# A minibinder on the strands and loops of a treponemal RNA ligase family protein

The surface covered by the binder is a set of strands rich in aliphatic and aromatic side chains, bordered by loops that mix prolines, aromatic rings and charges. It belongs to a 2'-5' RNA ligase family protein from Treponema sp. The binder is a helical minibinder of 63 residues.

Target sequence: MEDNKINLLALIPHGNEIAVLKKIQARLVNEKVYPIHPLFCPLVLFNTKQTIKEQKEILEAMKNDFQKKKNPVQLREIERHGQWLSLAFNISFEIKKNRTEIQIADFPPLPKTISMPLVFVKKSEDYKTVFSSSFFNDVTENKKEIHSVEDLQKNLPSEIRVFKLALLEFSWDRKWEYAFHWEELDAKWVKIK

Starting binder sequence: MTKEERIARIRELLGDDGEFLIRAIRRNNVQLAMAWVIWFGLFDPPDHSFEIAELTIRALYDN

Co-folded model of the target and the binder:
């Protein structure tokens, strides 16, 4: 049994903005809401037939694209995606070569916006009561947390100019303990002036 | 729970969107099944994503 590992390419914010993002994450945590560590924005999930050399070539191409276009990463808003609250990123590029082995008819193409997970709720029945502050469509008497998310979005930096593009190896315990272990295999720095 | 009971729960939670995951589980293709779990958990997580992940891992490793 060899394959409890999978590689992905992620954007990892740095610079002065990462401290702000970590504070925002910490303000979202409570007895039902758990942080996701580390903070990274997944970009590409590689299939098992892609060699490390091919993965590093994709990493280098993305670095070059960011660097040549001089485009900082734009931060948009905190969004709810199921049991997660995630920070939406605007990253304009296509990542299609990594999908051959895991492509299935019901997997959508990568969206134009990509998200960095911040926090999650373990029990699906809890997320509507805990995250209701993000959505006013439900009629409830307990809307205090709506102010919390809106206040945090006011402090959200508009962009990230210093970051790593990292090749990460994710692995999991075969008995599954709700934990992923990950390791940085390679990285390229991007600094947008 | 048996493997088939776990698969039935996954289909209940995901409907037709779960067909790829269910096929991967039935073929005991651990890496494709876990790629699906990681893909949705990181890129577009559905409701019940932790339950789906646990059902998947138990179906792959417990039977």
């Amino acid at each position: 049994m060899e394959d409890n590992k999978i590689n992905l390419l992620a954007l990892i914010p740095h610079g002065n903005e990462i401290a702000v993002l970590k504070k925002i994450q910490a303000r979202l945590v409570n007895e039902k809401v758990y942080p996701i560590h580390p903070l990274f924005c997944p970009l590409v999930l590689f299939n098992t037939k892609q060699t490390i050399k091919e993965q590093k070539e994709i990493l280098e191409a993305m670095k070059n694209d960011f660097q040549k276009k001089k485009n900082p990463v734009q931060l948009r808003e905190i969004e709810r995606h199921g049991q997660w609250l995630s920070l939406a990123f605007n990253i304009s590029f296509e990542i299609k070569k990594n999908r051959t082995e895991i492509q299935i008819a019901d997997f959508p193409p990568l969206p134009k916006t990509i998200s960095m997970p911040l926090v999650f709720v373990k029990k699906s029945e809890d997320y509507k009561t805990v995250f209701s502050s993000s959505f006013f469509n439900d009629v409830t008497e307990n809307k205090k947390e709506i102010h919390s998310v809106e206040d945090l979005q006011k402090n959200l930096p508009s962009e990230i100019r210093v970051f790593k593009l990292a090749l990460l190896e994710f692995s999991w315990d075969r008995k599954w303990e709700y934990a992923f272990h990950w390791e940085e295999l390679d990285a390229k720095w991007v600094k947008i002036k | 729970m048996t493997k088939e009971e776990r698969i039935a729960r996954i289909r209940e939670l995901l409907g037709d969107d779960g067909e790829f995951l269910i096929r991967a589980i039935r073929r005991n293709n651990v890496q494709l099944a876990m790629a699906w779990v990681i893909w949705f958990g990181l890129f577009d997580p559905p409701d019940h994503s932790f339950e789906i992940a646990e059902l998947t891992i138990r179906a792959l490793y417990d039977n």

All structures and binding outcomes here come from a prediction model, and none is measured. Each design adds mutations to the reference, the best design so far, which at first is the starting binder. Mutations always refer to the binder.

## The contact faces of helices 3 and 4

The first design is Q31P/L32P/W36Y/I57V. In helix 3, Q31 hydrogen-bonds to the backbone of target K5 and lies against target D3 and T48, L32 has no steady partner, and W36 rests on target F107. In helix 4, I57 meets target W176. This variant's predicted binding is weaker than that of the reference.

P31 keeps only target T48, P32 grazes target F107 and P108, Y36 moves to P108, and V57 stays on W176. Proline cannot replace the glutamine's hydrogen bond, and consecutive prolines may also strain the helix.

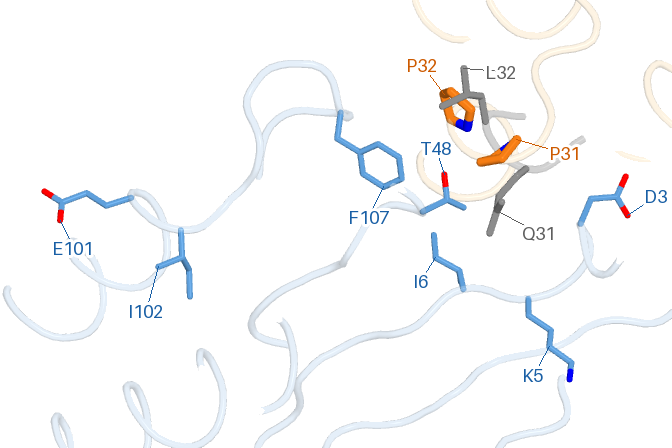
Q31P and L32P near target D3, K5, T48 and F107, with old side chains in gray, new ones in orange and target residues in blue. Dashes in these pictures mark polar contacts in a single prediction; the discussion ignores those that don't recur across predictions.

E54F/I57S changes two residues of helix 4: E54, which hydrogen-bonds to target Y178, and I57, on target W176. If tested, it should come out behind the reference.

F54 loses the hydrogen bond and only brushes W176. S57 still touches that ring and bonds to the backbone of target R174, but this probably does not repay the lost bond and hydrophobic bulk.

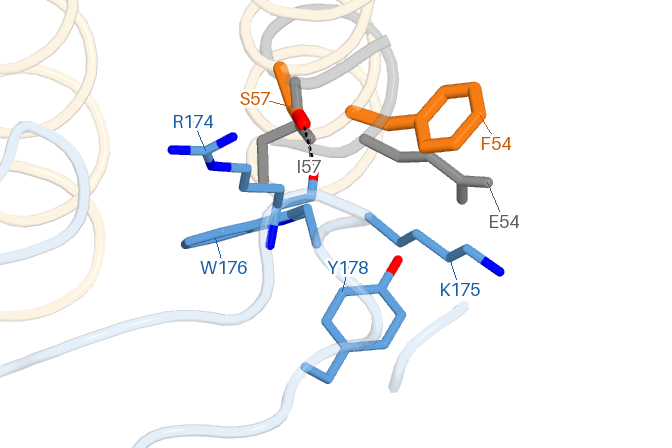
I57S and E54F beside target R174, K175, W176 and Y178.

Q31V/M34L replaces the glutamine bonded to target K5 and the methionine lying on target W172. Following these mutations, predicted binding is greatly reduced.

The model cannot place this variant reliably, so its contacts are unknown. Valine offers no side-chain hydrogen bond, and branched leucine may fit the tryptophan less well than flexible methionine.

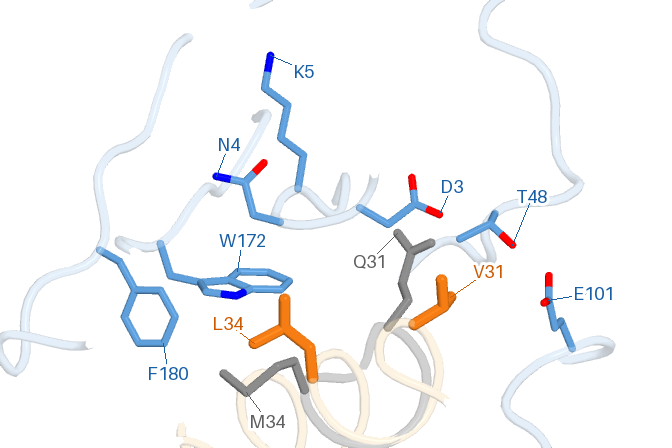
Q31V and M34L, laid onto the reference pose, near target D3, K5, T48, W172 and F180.

In A35I/L42V, both sites are in helix 3. A35 lightly touches target I6 and L45, while L42 sits against target F40 and P42. The pair renders the binder less potent in the prediction.

No dependable binding geometry emerges. Isoleucine might crowd a tight spot, or valine might fall short of its partners, and both favor helices less than the residues they replace.

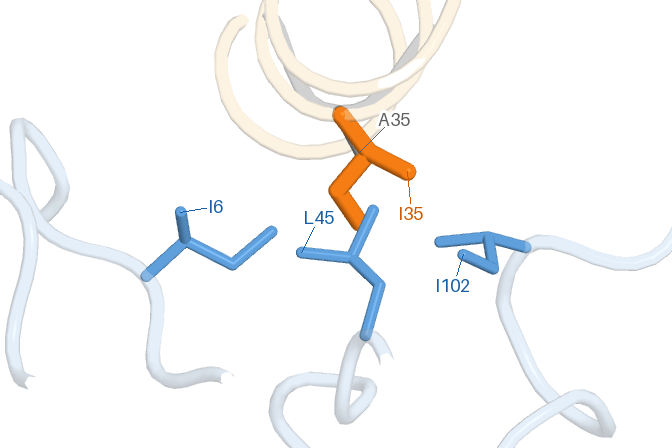
A35I, laid onto the reference pose, near target I6, L45 and I102.

M34F/F40Y/H48W/Y61F puts new aromatic side chains at dispersed sites. M34 contacts target W172, and binder F40 has no steady partner. H48, in the loop before helix 4, hydrogen-bonds to target Q83 and S124, while Y61 bonds to target W172 and leans on R174. The variant's computed binding is far weaker than the reference's.

Its placement is uncertain. Removing the tyrosine hydroxyl and enlarging positions 34 and 48 are plausible costs that cannot be separated here.

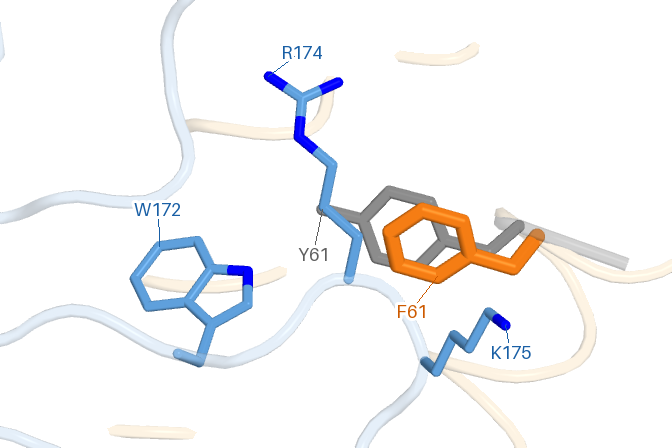
Y61F, laid onto the reference pose, beside target W172, R174 and K175.

M34Q/A35R/E54D/I57L alters the helix 3 residues facing target W172, I6 and L45, and the helix 4 residues facing target Y178 and W176. In a test, it should trail the reference.

The model does not settle on a trustworthy complex. Glutamine and arginine bring polar groups toward a hydrophobic surface, which may be unfavorable, and aspartate has less reach than glutamate.

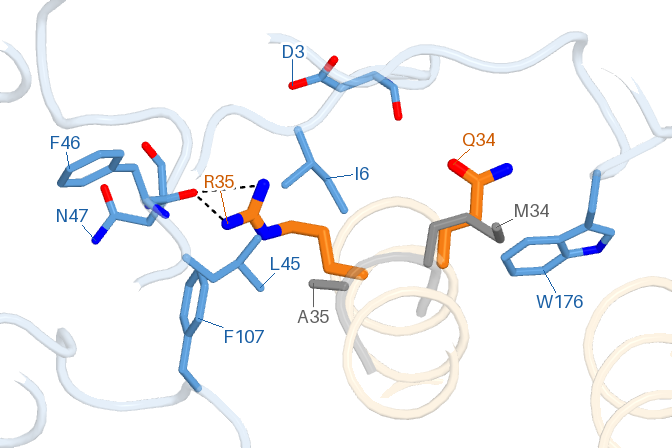
A35R and M34Q with target D3, I6, L45, F107 and W176.

## The turn into helix 4

H48E/S49I changes the junction of the loop and helix 4. Both original residues hydrogen-bond through their backbones to target Q83. H48 also bonds to target S124, and S49 rests on target W84. With these mutations, modelled binding drops sharply.

There is no reliable structure to inspect. Isoleucine, branched close to the backbone, may suit the start of this helix poorly, but the new charge could equally be responsible.

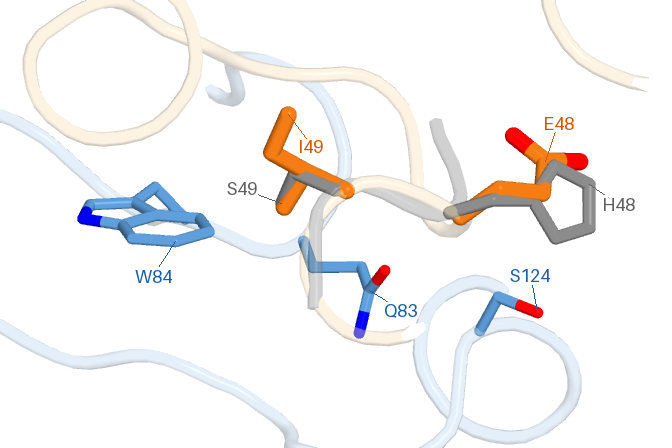
H48E and S49I, laid onto the reference pose, near target Q83, W84 and S124.

A35E/S49V replaces the alanine near target I6 and L45 and the serine at target Q83 and W84. It is predicted to make the binder much less potent.

The binding mode is again unresolved. Glutamate beside aliphatic side chains would be costly to bury, and valine shares isoleucine's branching.

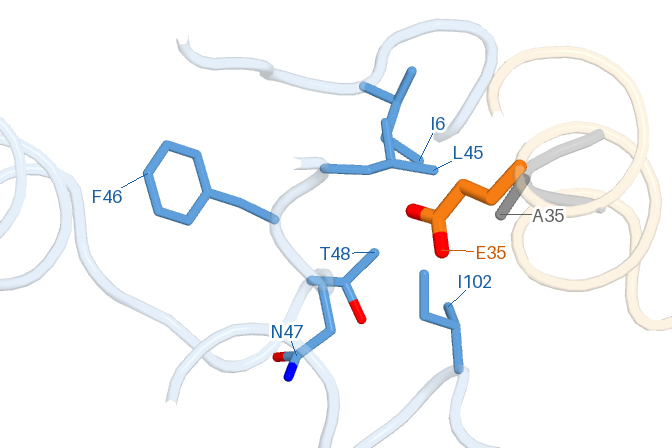
A35E, laid onto the reference pose, near target I6, L45, F46 and T48.

S49P/I57F changes that same serine and the isoleucine on target W176. This variant's predicted binding is stronger than that of the reference, and it becomes the new reference.

P49 gives up the hydrogen bond but nestles against target Q83, W84 and F120. F57 spreads across target W172, D173, R174, K175, W176 and A179. Proline is often comfortable at the start of a helix, and the broad phenyl ring seems to fill the tryptophan-flanked loop better than isoleucine. Either or both may explain the gain.

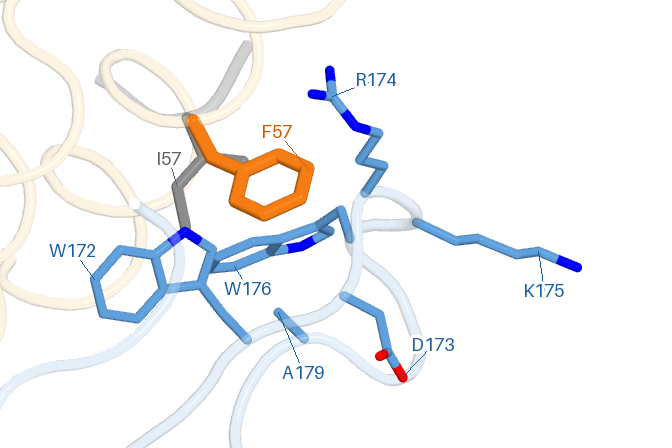
I57F against the target segment from W172 to W176, and A179.

## Helix 3 and its flanking contacts

M34F/A35L/W36F/F57T is built on this reference, where M34 touches target W172 and F180, A35 touches target I6, W36 touches target P108, and F57 lines the target's W172–W176 segment. If tested, it should come out far behind.

The model finds no convincing placement. Threonine cannot cover the area that phenylalanine does, and added bulk at 34 and 35 may compound the loss.

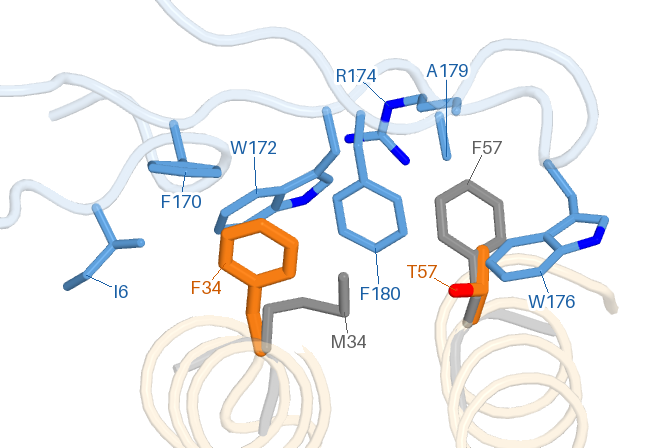
F57T and M34F, laid onto the reference pose, near target F170, W172, W176 and F180.

Q31N/D47K/P49R/R58E shortens one side chain and changes the charge of the others. Q31 bonds to the backbone of target E2 and K5, D47 skims the target around R80 and Q83, and P49 lies on target Q83, W84 and F120. R58 forms a salt bridge with target E177. Following these mutations, predicted binding is greatly reduced.

The geometry is too uncertain to read. In the reference arrangement, E58 would face a like charge and asparagine might not reach the target backbone.

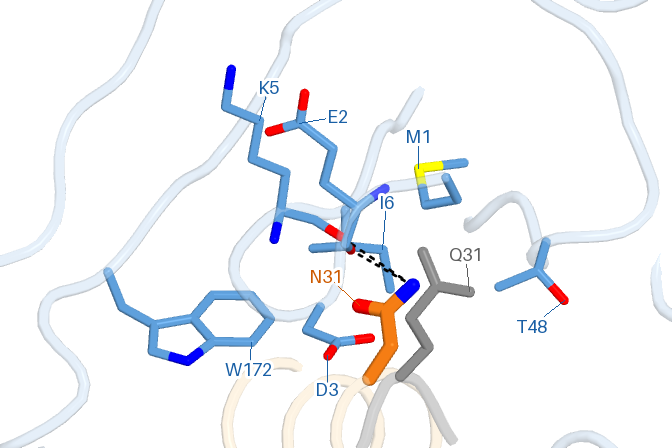
Q31N near target E2, D3, K5 and T48.

F20K/A35S/G41L/H48K extends to helix 2, where F20 lies on target D106, F107 and P108. A35 touches target I6, G41 grazes target W84, and H48 makes a backbone hydrogen bond to target Q83. The set renders the binder far more potent in the prediction and becomes the reference.

K20 lies against target D106, S35 meets F107 and P108, and the backbone of L41 bonds to W84. K48 only brushes Q83, so the earlier bond there appears dispensable. Binder R27 gains a salt bridge to D106, and W36 gains a hydrogen bond to its backbone. A basic patch around this aspartate is a plausible source of the gain, though no mutation is tested alone.

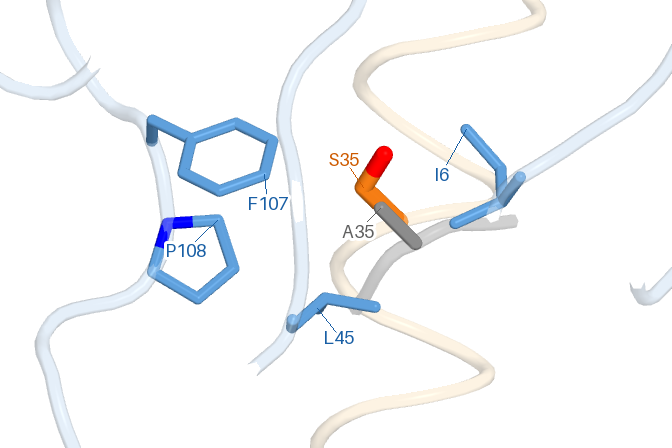
A35S among target I6, L45, F107 and P108.

## The end of helix 3 and the adjoining loop

L32Y/L41F/P45E/E54Q starts from L32 on target D106 and F107, L41 bonded to target W84, P45 on target H81 and W84, and E54 bonded to target W176. Its computed binding is weaker than the reference's.

The binder shifts. F41 reaches target F170 and F180, and Q54 bonds to target E177, but Y32 and E45 have no steady partners. Binder K20, R23 and R27 all lose target D106, which probably outweighs the new contacts.

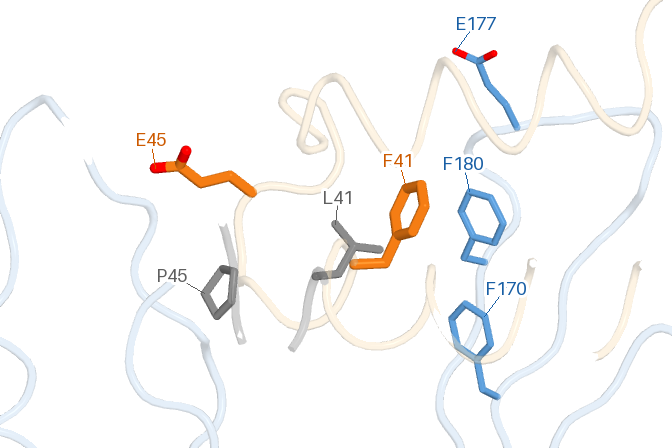
L41F and P45E, with the old binder laid onto the new pose, and target F170, E177 and F180.

R23H/P45D/E54S/R58D replaces the arginines paired with target D106 and E177, the proline on target H81 and W84, and the glutamate on target W176. It should fall far behind the reference if tested.

None of the new residues holds a steady contact, and binder R27 also loses its bridge to D106. Trading positive for negative charge likely works against these acidic target sites.

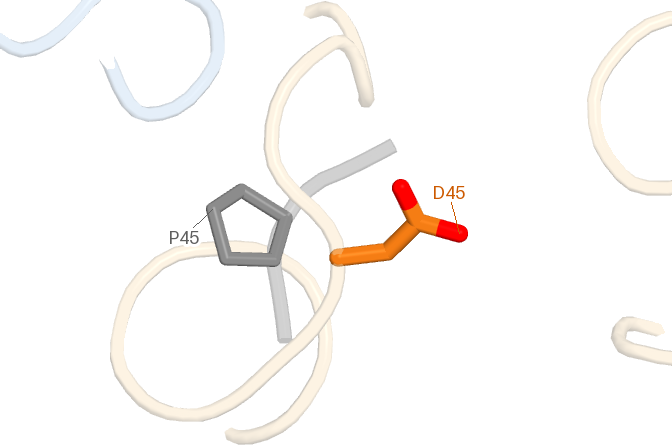
P45D, with the old binder laid onto the new pose and no target residue close enough to draw.

F43H/D47A changes a ring seated on target P42, L43, V44, L45 and P111, and an aspartate that skims target G82 and Q83. Afterward, predicted binding is much reduced.

H43 keeps the target prolines but loses L43, V44 and L45, and binder W39 loses target L110 and P111. A47 remains peripheral, so the likelier cause is a smaller, more polar ring in a hydrophobic site.

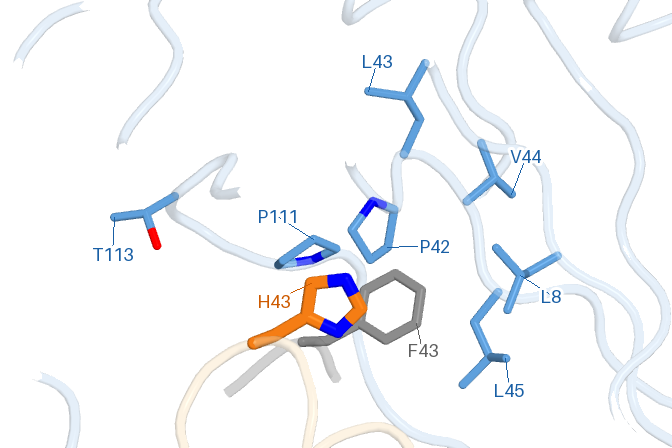
F43H near target P42, L43, V44, L45 and P111.

## The interface as a whole

The best design carries F20K/A35S/G41L/H48K/S49P/I57F. It is predicted to bind far better than the starting binder, and its interface is modelled with confidence.

Final binder sequence: MTKEERIARIRELLGDDGEKLIRAIRRNNVQLAMSWVIWFLLFDPPDKPFEIAELTFRALYDN

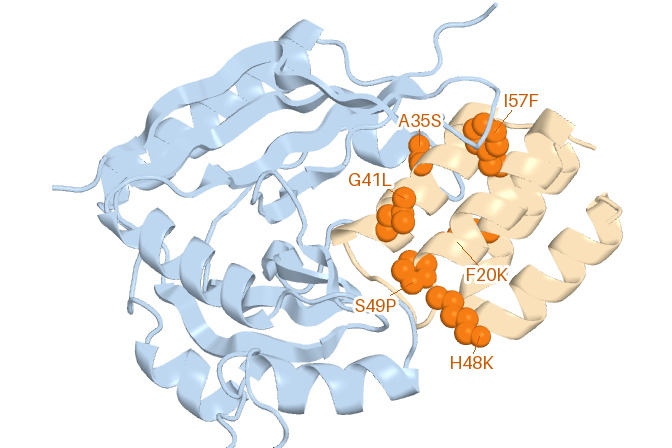
The final complex, with the target in pale blue, the binder in pale orange and side chains that differ from the start as orange spheres.

Because mutations come in groups, preferences at single positions are inferences. The predictions favor a hydrophobic center on helix 3: F43 on the target's P42–L45 strand, W39 on its P108–P111 loop, and M34 on its W172 and F180. They favor a small residue at binder position 35 and a glutamine at 31 that reaches the backbone of target K5.

On helix 4, they favor a phenylalanine at 57 between target W172 and W176, supported by binder E54 and Y61, with prolines at 45 and 49 around the helix's start. At the edges, they favor positive charge, with binder K20, R23 and R27 around target D106 and R58 opposite target E177.

The predictions disfavor designs with bulky or charged residues at 35, smaller side chains at 57, histidine at 43, acids at 45 or 58, or prolines at 31 and 32.